A lysine on one of the target's helices stands out at this site, because the starting nanobody surrounds it with aromatic rings, an amide and a carboxylate. The target is a 2Fe-2S ferredoxin from a Marinimicrobia bacterium. Nothing here is measured in the laboratory: the structures and the effects on binding are all computed predictions.

Target sequence: MKKNNLYRKHVFVCTNERNSESQQSCGKIGSELRFFLKQEMAKRGLNKEIRINKSGCLGQCSKGPCYVIYPNQEWHFNIDMDQSEKILNEILE

Starting nanobody: QVQLQESGGGLVQPGGSLRLSCAASGSISNYIILGWYRQPPGKQREWVATISKSGKTHYADSVKGRFAISRDNAKNTVYLQMNDLKPEDTAVYYCNAVNLRDDSWGQGTQVTVSS

Computed backbone of the complex, before any changes:
Amino acid sequence: MKKNNLYRKHVFVCTNERNSESQQSCGKIGSELRFFLKQEMAKRGLNKEIRINKSGCLGQCSKGPCYVIYPNQEWHFNIDMDQSEKILNEILE
Amino acid sequence: QVQLQESGGGLVQPGGSLRLSCAASGSISNYIILGWYRQPPGKQREWVATISKSGKTHYADSVKGRFAISRDNAKNTVYLQMNDLKPEDTAVYYCNAVNLRDDSWGQGTQVTVSS
Repeated sequence: MKKNNLYRKHVFVCTNERNSESQQSCGKIGSELRFFLKQEMAKRGLNKEIRINKSGCLGQCSKGPCYVIYPNQEWHFNIDMDQSEKILNEILE
Repeated sequence: QVQLQESGGGLVQPGGSLRLSCAASGSISNYIILGWYRQPPGKQREWVATISKSGKTHYADSVKGRFAISRDNAKNTVYLQMNDLKPEDTAVYYCNAVNLRDDSWGQGTQVTVSS
């Protein structure tokens, strides 16, 4: 059976770990961001509507920690954890 | 990890109002999300409202337009103003404070809406 868009938003957070000296690693920041976002979706009962997944390399790790939101394919790069509030609020809209 | 204490619950008639307070043992200014959740009798805990560090608010559909969350960082307190209360709002109300390392909950305050 084929279905389009199982979720209103599907967020893929790069958690790929590389040598930190390369500045291509998304690992630690991505893992912390993904964990935070997933917990907040669960507490709000939004898991059927908004899906937060970790991913391996999304092919854009040279641009720093990143995530992408489907179906609109919204890419966000160079993330750090002081942006976590802004990111959560945008996902919830 | 901050300690949270809810107050302001009680018995109220349908259509009435209550204001819940959640006092924190320390600064709430570094917490990303502050929120209220409730557990109705015999049901699982459910989300009610959240307010972010910057003041952005979100509400469950069942309370939108009737409840208002606010925070006072100077007093380390978060509030829930509950208006037009209905019997289905009967629950134990819990305060929650979250940052990246802490997910703190209060002990709850009972709200009962009954004629």

Residues are numbered sequentially along each chain, without an antibody scheme. The lysine is target Lys43. Binder Tyr37 and Trp105 pack against it, Asn96 hydrogen-bonds to it, and Asp103 forms a salt bridge with it. Nearby, target Phe36 meets binder Ile32 and Leu100, while the binder's CDR2 loop reaches a second helical stretch around target Glu85. Each mutant is made from the incumbent, the best design so far, and compared with it. All substitutions are in the binder.

The first mutant carries Ile33→Leu in CDR1 and is much less likely to bind, by the model. Ile33 rests against target Leu88, whereas the leucine version cannot be placed reliably on the target. The two side chains are isomers, which suggests that the position of the branch matters here as well as hydrophobicity.

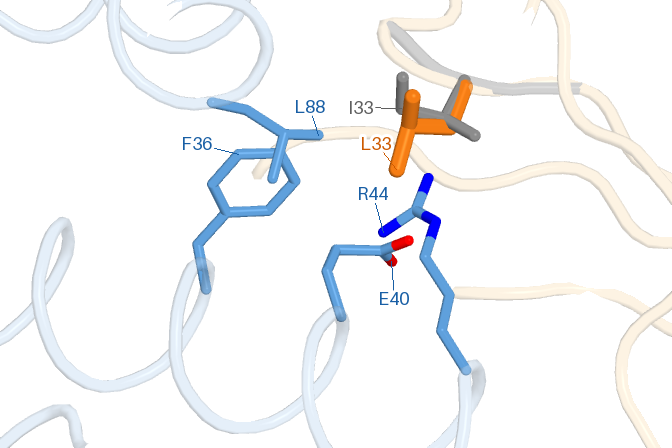
Ile33→Leu overlaid on the earlier pose, with the old side chain in gray, the new one in orange, and target Phe36, Glu40, Arg44 and Leu88 in blue. In every panel, a dashed line is a polar contact in that particular model; only those that persist from model to model count as bonds in the text.

Val98→Tyr, in CDR3, is predicted to impair binding severely. The valine only grazes target Phe36, Glu40 and Lys43, and with tyrosine no dependable complex emerges. Light contact need not mean spare room, and the ring is probably too large for this gap.

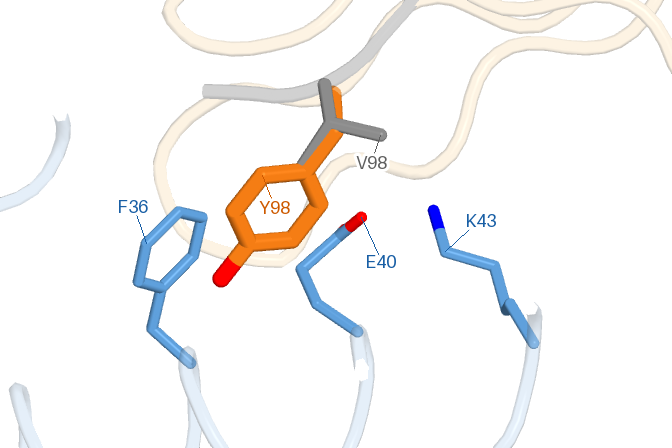
Val98→Tyr overlaid on the earlier pose, beside target Phe36, Glu40 and Lys43.

With Thr50→Arg in CDR2, the modelled interaction gets much weaker. Thr50 hydrogen-bonds to target Arg44, but the mutant has no well-defined position on the target. A long cation next to that arginine would plausibly bring both crowding and repulsion.

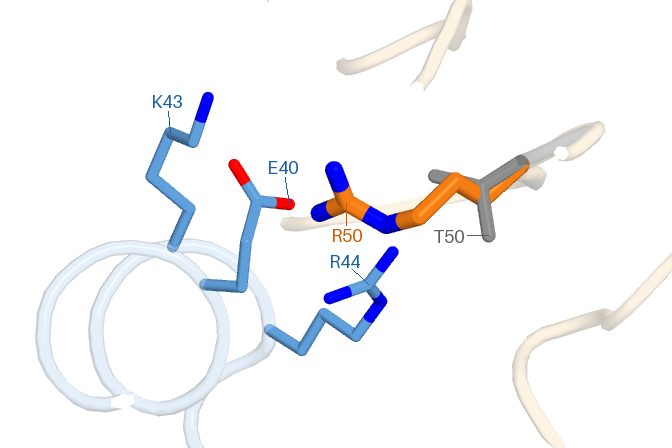
Thr50→Arg superposed on the earlier pose, with target Glu40, Lys43 and Arg44.

Combining Thr50→Trp with Asp103→Gln in CDR3 makes the nanobody far less likely to bind, by the model. The substitutions remove the hydroxyl that bonds to target Arg44 and the charge that pairs with target Lys43, and the resulting placement is uncertain. The added bulk, the lost charge or both could be responsible.

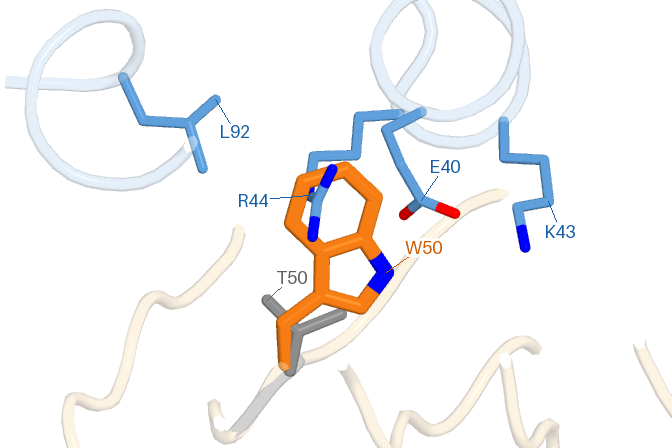
Thr50→Trp on the earlier pose, among target Glu40, Lys43, Arg44 and Leu92.

Val98→Ser is predicted to improve binding. Where valine merely brushes the surface, serine hydrogen-bonds to target Glu40 and Lys43. A hydroxyl can donate to a carboxylate and accept from an ammonium group, so it seems well suited to this charged spot. Binder Ile33 also settles against target Phe36 and Glu40, and Asn96 against Lys43. In exchange, binder Lys56 and His58 loosen from target Asn89, and Lys56 loses its salt bridge to target Glu93. This mutant becomes the incumbent, and Ser98 is carried forward.

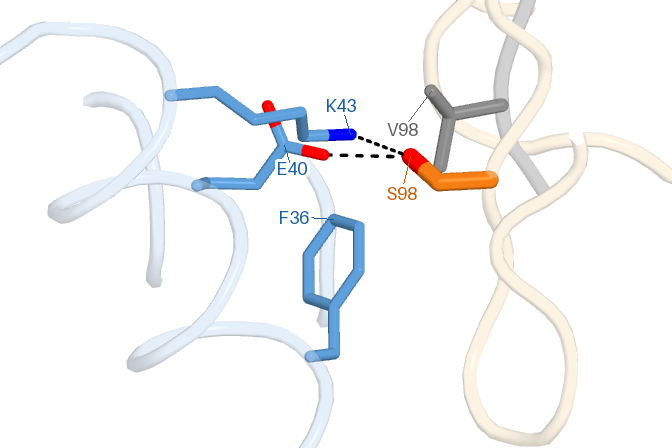
Val98→Ser with target Phe36, Glu40 and Lys43.

The next substitution is Asn96→Thr in CDR3, and the modelled interaction weakens sharply. Asn96 both hydrogen-bonds to target Lys43 and lies against it, while the threonine mutant yields no trustworthy arrangement. Threonine is polar too, but its shorter, branched side chain may not reach the lysine.

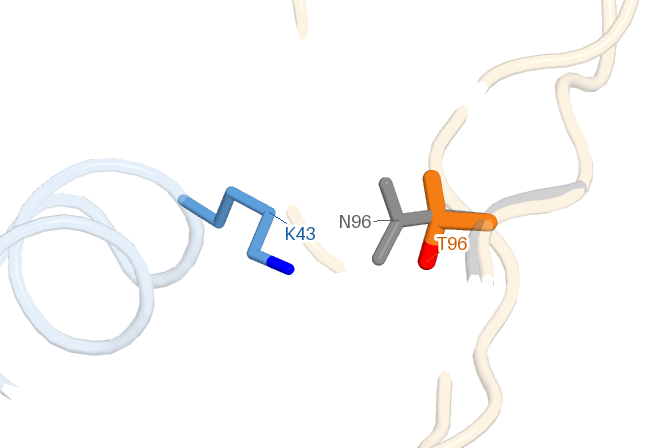
Asn96→Thr overlaid on the earlier pose, next to target Lys43.

Asp102→Lys, also in CDR3, leaves predicted binding about the same. The aspartate only skims target Phe35, and the lysine finds no lasting partner. Contacts shift elsewhere: binder Ser52 gains a hydrogen bond to target Asn89, for example, while Ile33 slips off target Phe36. Tolerance of a charge reversal suggests a peripheral position. The incumbent keeps Asp102.

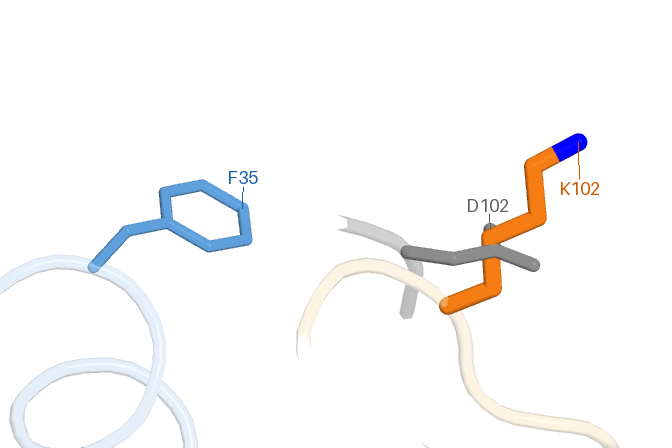
Asp102→Lys near target Phe35.

A mutant with Ser54→Trp in CDR2 is much less likely to bind, by the model. Ser54 hydrogen-bonds to target Glu85 through both its backbone and its side chain, whereas tryptophan simply leans on the glutamate. A large ring appears to be poor compensation for a carboxylate's lost hydrogen bonds.

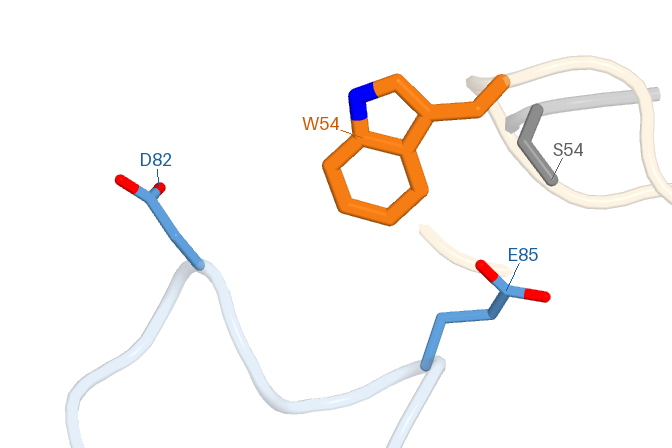
Ser54→Trp with target Asp82 and Glu85.

Asp103→Arg is predicted to impair binding greatly. In the incumbent, Asp103 hydrogen-bonds to target Gln39 and pairs with target Lys43. With arginine, the nanobody has no convincing placement, probably because an attraction to the lysine becomes a repulsion. Reversing the charge thus has very different consequences at neighbouring positions 102 and 103.

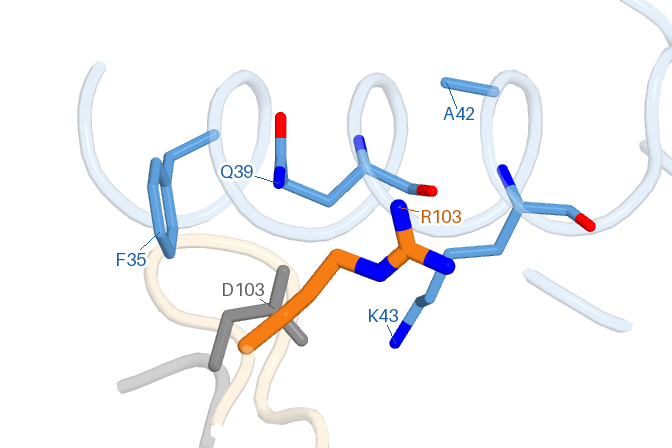
Asp103→Arg on the earlier pose, with target Phe35, Gln39, Ala42 and Lys43.

When Ser98→Gly and Asp102→Leu are made together, the modelled interaction gets far weaker. No reliable complex remains to inspect. Glycine lacks the hydroxyl that engages target Glu40 and Lys43, and it may also loosen the loop. That seems a likelier cause than the change at Asp102, which hardly meets target Phe35, but neither substitution is tested alone.

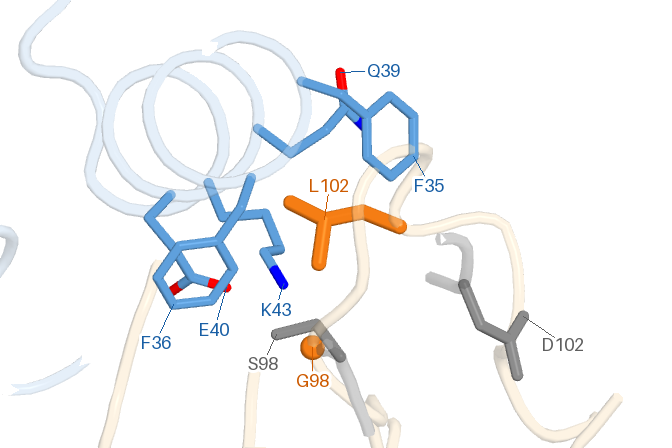
Ser98→Gly and Asp102→Leu on the earlier pose, with target Phe35, Phe36, Gln39, Glu40 and Lys43.

Ser98→Asp leaves the nanobody much less likely to bind, by the model. An acid might seem a natural partner for target Lys43, but the serine also bonds to target Glu40. The mutant docks differently, with Asp98 forming a salt bridge to target Arg44. Repulsion from Glu40 may drive the move, and a new salt bridge is no guarantee of a better interface.

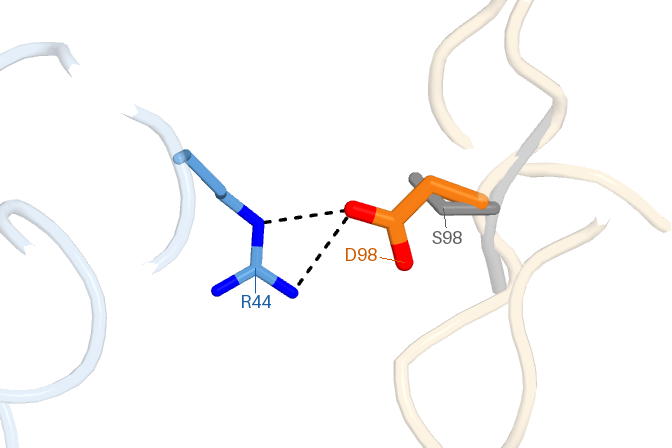
Ser98→Asp and target Arg44, with the old binder superposed on the new pose.

After Lys56→Gly in CDR2, the modelled interaction is essentially unchanged. Lys56 now has only glancing contact with target Glu85 and Asn89, so there is apparently little to lose. Glycine makes no stable contact, and binder Asp103 gains packing against target Lys43. The substitution is not kept.

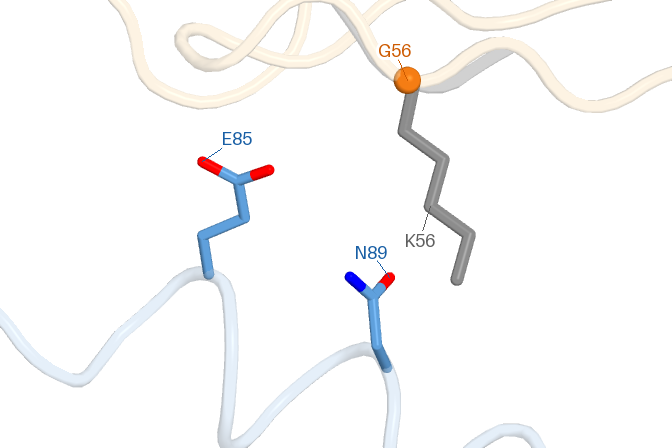
Lys56→Gly beside target Glu85 and Asn89.

Ser52→Ala in CDR2, together with Leu100→Arg in CDR3, is predicted to impair binding heavily. Ser52 hydrogen-bonds to target Glu85, and Leu100 nestles against target Glu32, Phe36 and Met81. The mutant's placement is too uncertain to assign contacts. Deleting a hydroxyl and putting a charge on a largely nonpolar patch could each be costly, and their effects cannot be separated here.

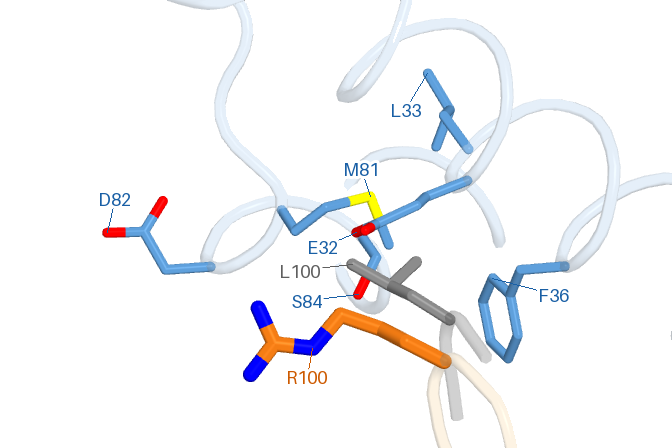
Leu100→Arg among target Glu32, Leu33, Phe36, Met81, Asp82 and Ser84.

The CDR1 pair Asn30→Ser and Ile33→Val makes no appreciable difference to predicted binding. Position 30 has no consistent target contact with either side chain. Val33 stays against target Phe36 and Glu40 but no longer reaches Leu88. Valine, like isoleucine, branches at the β-carbon, which may explain why it is tolerated where leucine is not. The incumbent stays as it is.

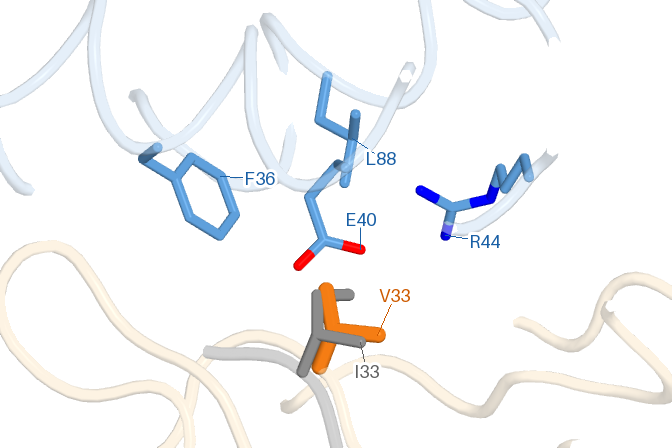
Ile33→Val with target Phe36, Glu40, Arg44 and Leu88.

With Lys56→Leu in CDR2 and Asn99→Met in CDR3, the modelled interaction gets weaker. Leu56 packs against target Asn89, while Met99 gives up the asparagine's faint contact with target Phe35 and Phe36. Binder His58 and Arg101 gain packing on target Asn89 and Phe35, respectively. However, Ile33 leaves target Phe36 and Glu40, and Ser98 loses its bond to Lys43. Gains at the rim seem not to repay losses at the centre, whichever substitution causes them.

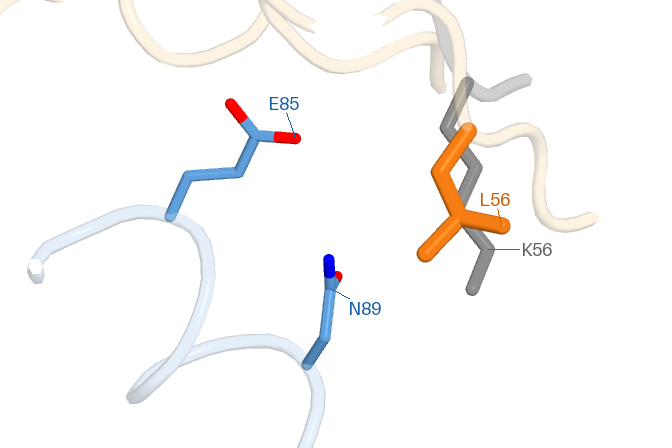
Lys56→Leu beside target Glu85 and Asn89.

The Ser98→Thr mutant is less likely to bind, by the model. Threonine keeps the hydrogen bonds to target Glu40 and Lys43 and adds packing against Phe36, so the contacts do not explain the decline. Its shape resembles that of the original valine, and a branch may simply fit less comfortably here.

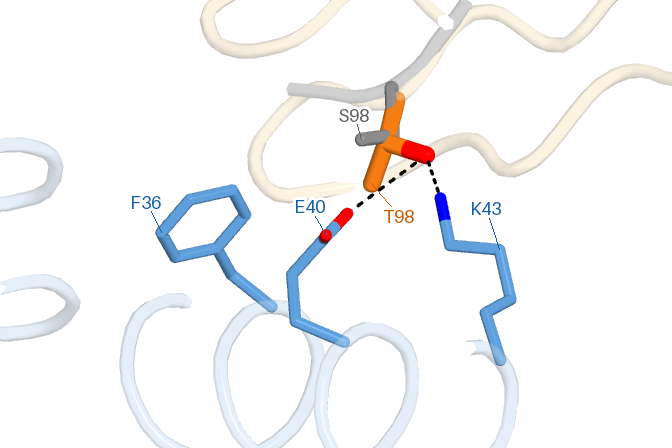
Ser98→Thr with target Phe36, Glu40 and Lys43.

Ile33→Val combined with His58→Arg in CDR2 is predicted to improve binding. Val33 again holds target Phe36 and Glu40 while letting go of Leu88. His58 scarcely reaches target Asn89, but Arg58 lies along target Leu92 and forms a salt bridge with Glu93, despite coming close to the positive charge of target Arg44. Binder Lys56 also regains its packing on Asn89. Since Val33 appears neutral alongside Ser30, the arginine is the likelier source of the gain, though it is never tested alone. Both substitutions join Ser98 in the new incumbent.

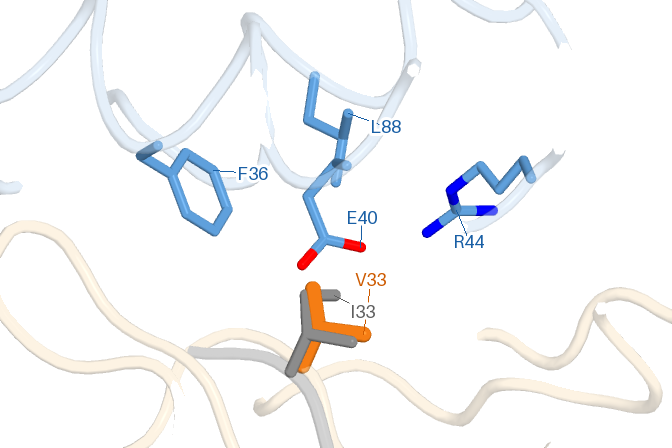
Ile33→Val shown against target Phe36, Glu40, Arg44 and Leu88.

Lys53→Arg in CDR2 leaves the nanobody about as likely to bind, by the model. Either side chain just brushes target Glu85, and the charge is conserved, so the interface presumably changes little. Lys53 stays.

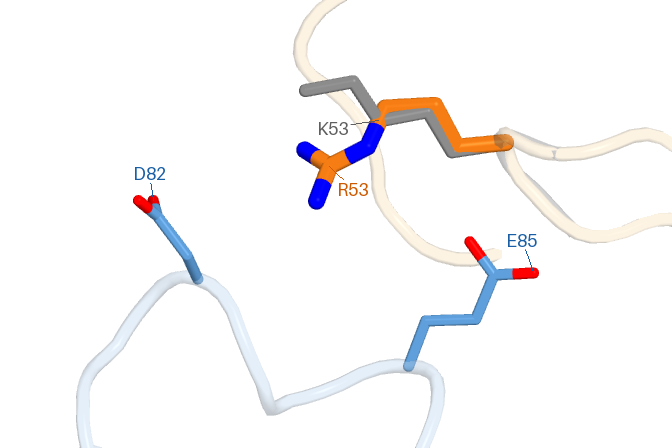
Lys53→Arg near target Asp82 and Glu85.

When Asp103→Arg is made in this incumbent, the modelled interaction gets much weaker. The aspartate still engages target Gln39 and Lys43, and its replacement again leaves no credible docking. Seeing this in two backgrounds strengthens the inference that a long cation does not belong beside Lys43.

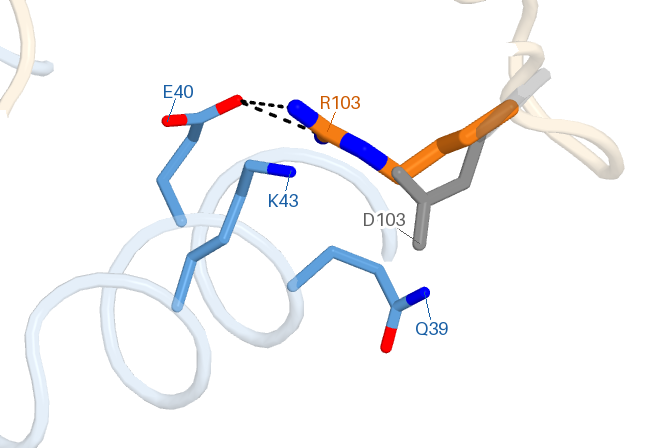
Asp103→Arg overlaid on the earlier pose, with target Gln39, Glu40 and Lys43.

The best design overall carries Ile33→Val, His58→Arg and Val98→Ser. By the model, it is far more likely to bind than the starting nanobody, although confidence in its predicted interface is only moderate.

Final nanobody: QVQLQESGGGLVQPGGSLRLSCAASGSISNYIVLGWYRQPPGKQREWVATISKSGKTRYADSVKGRFAISRDNAKNTVYLQMNDLKPEDTAVYYCNASNLRDDSWGQGTQVTVSS

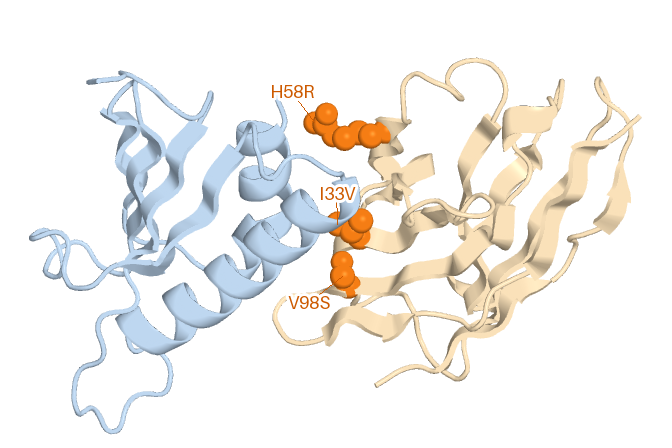
The whole final complex, with the target in pale blue, the binder in pale orange and the side chains that differ from the start as orange spheres.

Against this target, the predictions favor a closely fitted polar surround for Lys43. On the binder, that means an acid at 103, asparagine at 96 and a small hydroxyl at 98 that also reaches target Glu40, with framework Tyr37 and Trp105 packing against the lysine. Serine fares best of the residues tried at 98, ahead of branched, aromatic and acidic alternatives. Target Phe36 is covered by the aliphatic side chains at binder positions 32, 33 and 100, with isoleucine or valine preferred to leucine at 33.

Along the second helical stretch, the favored design keeps binder Ser52 and Ser54 as hydrogen-bond partners for target Glu85 and extends Arg58 to target Leu92 and Glu93. Binder positions 30, 53, 56 and 102 each tolerate at least one substitution, without predicted gain. The predictions argue against bulky residues at 50, 54 or 98, against a positive charge at 103, and against trading the central contacts around target Phe36, Glu40 and Lys43 for extra packing at the edge.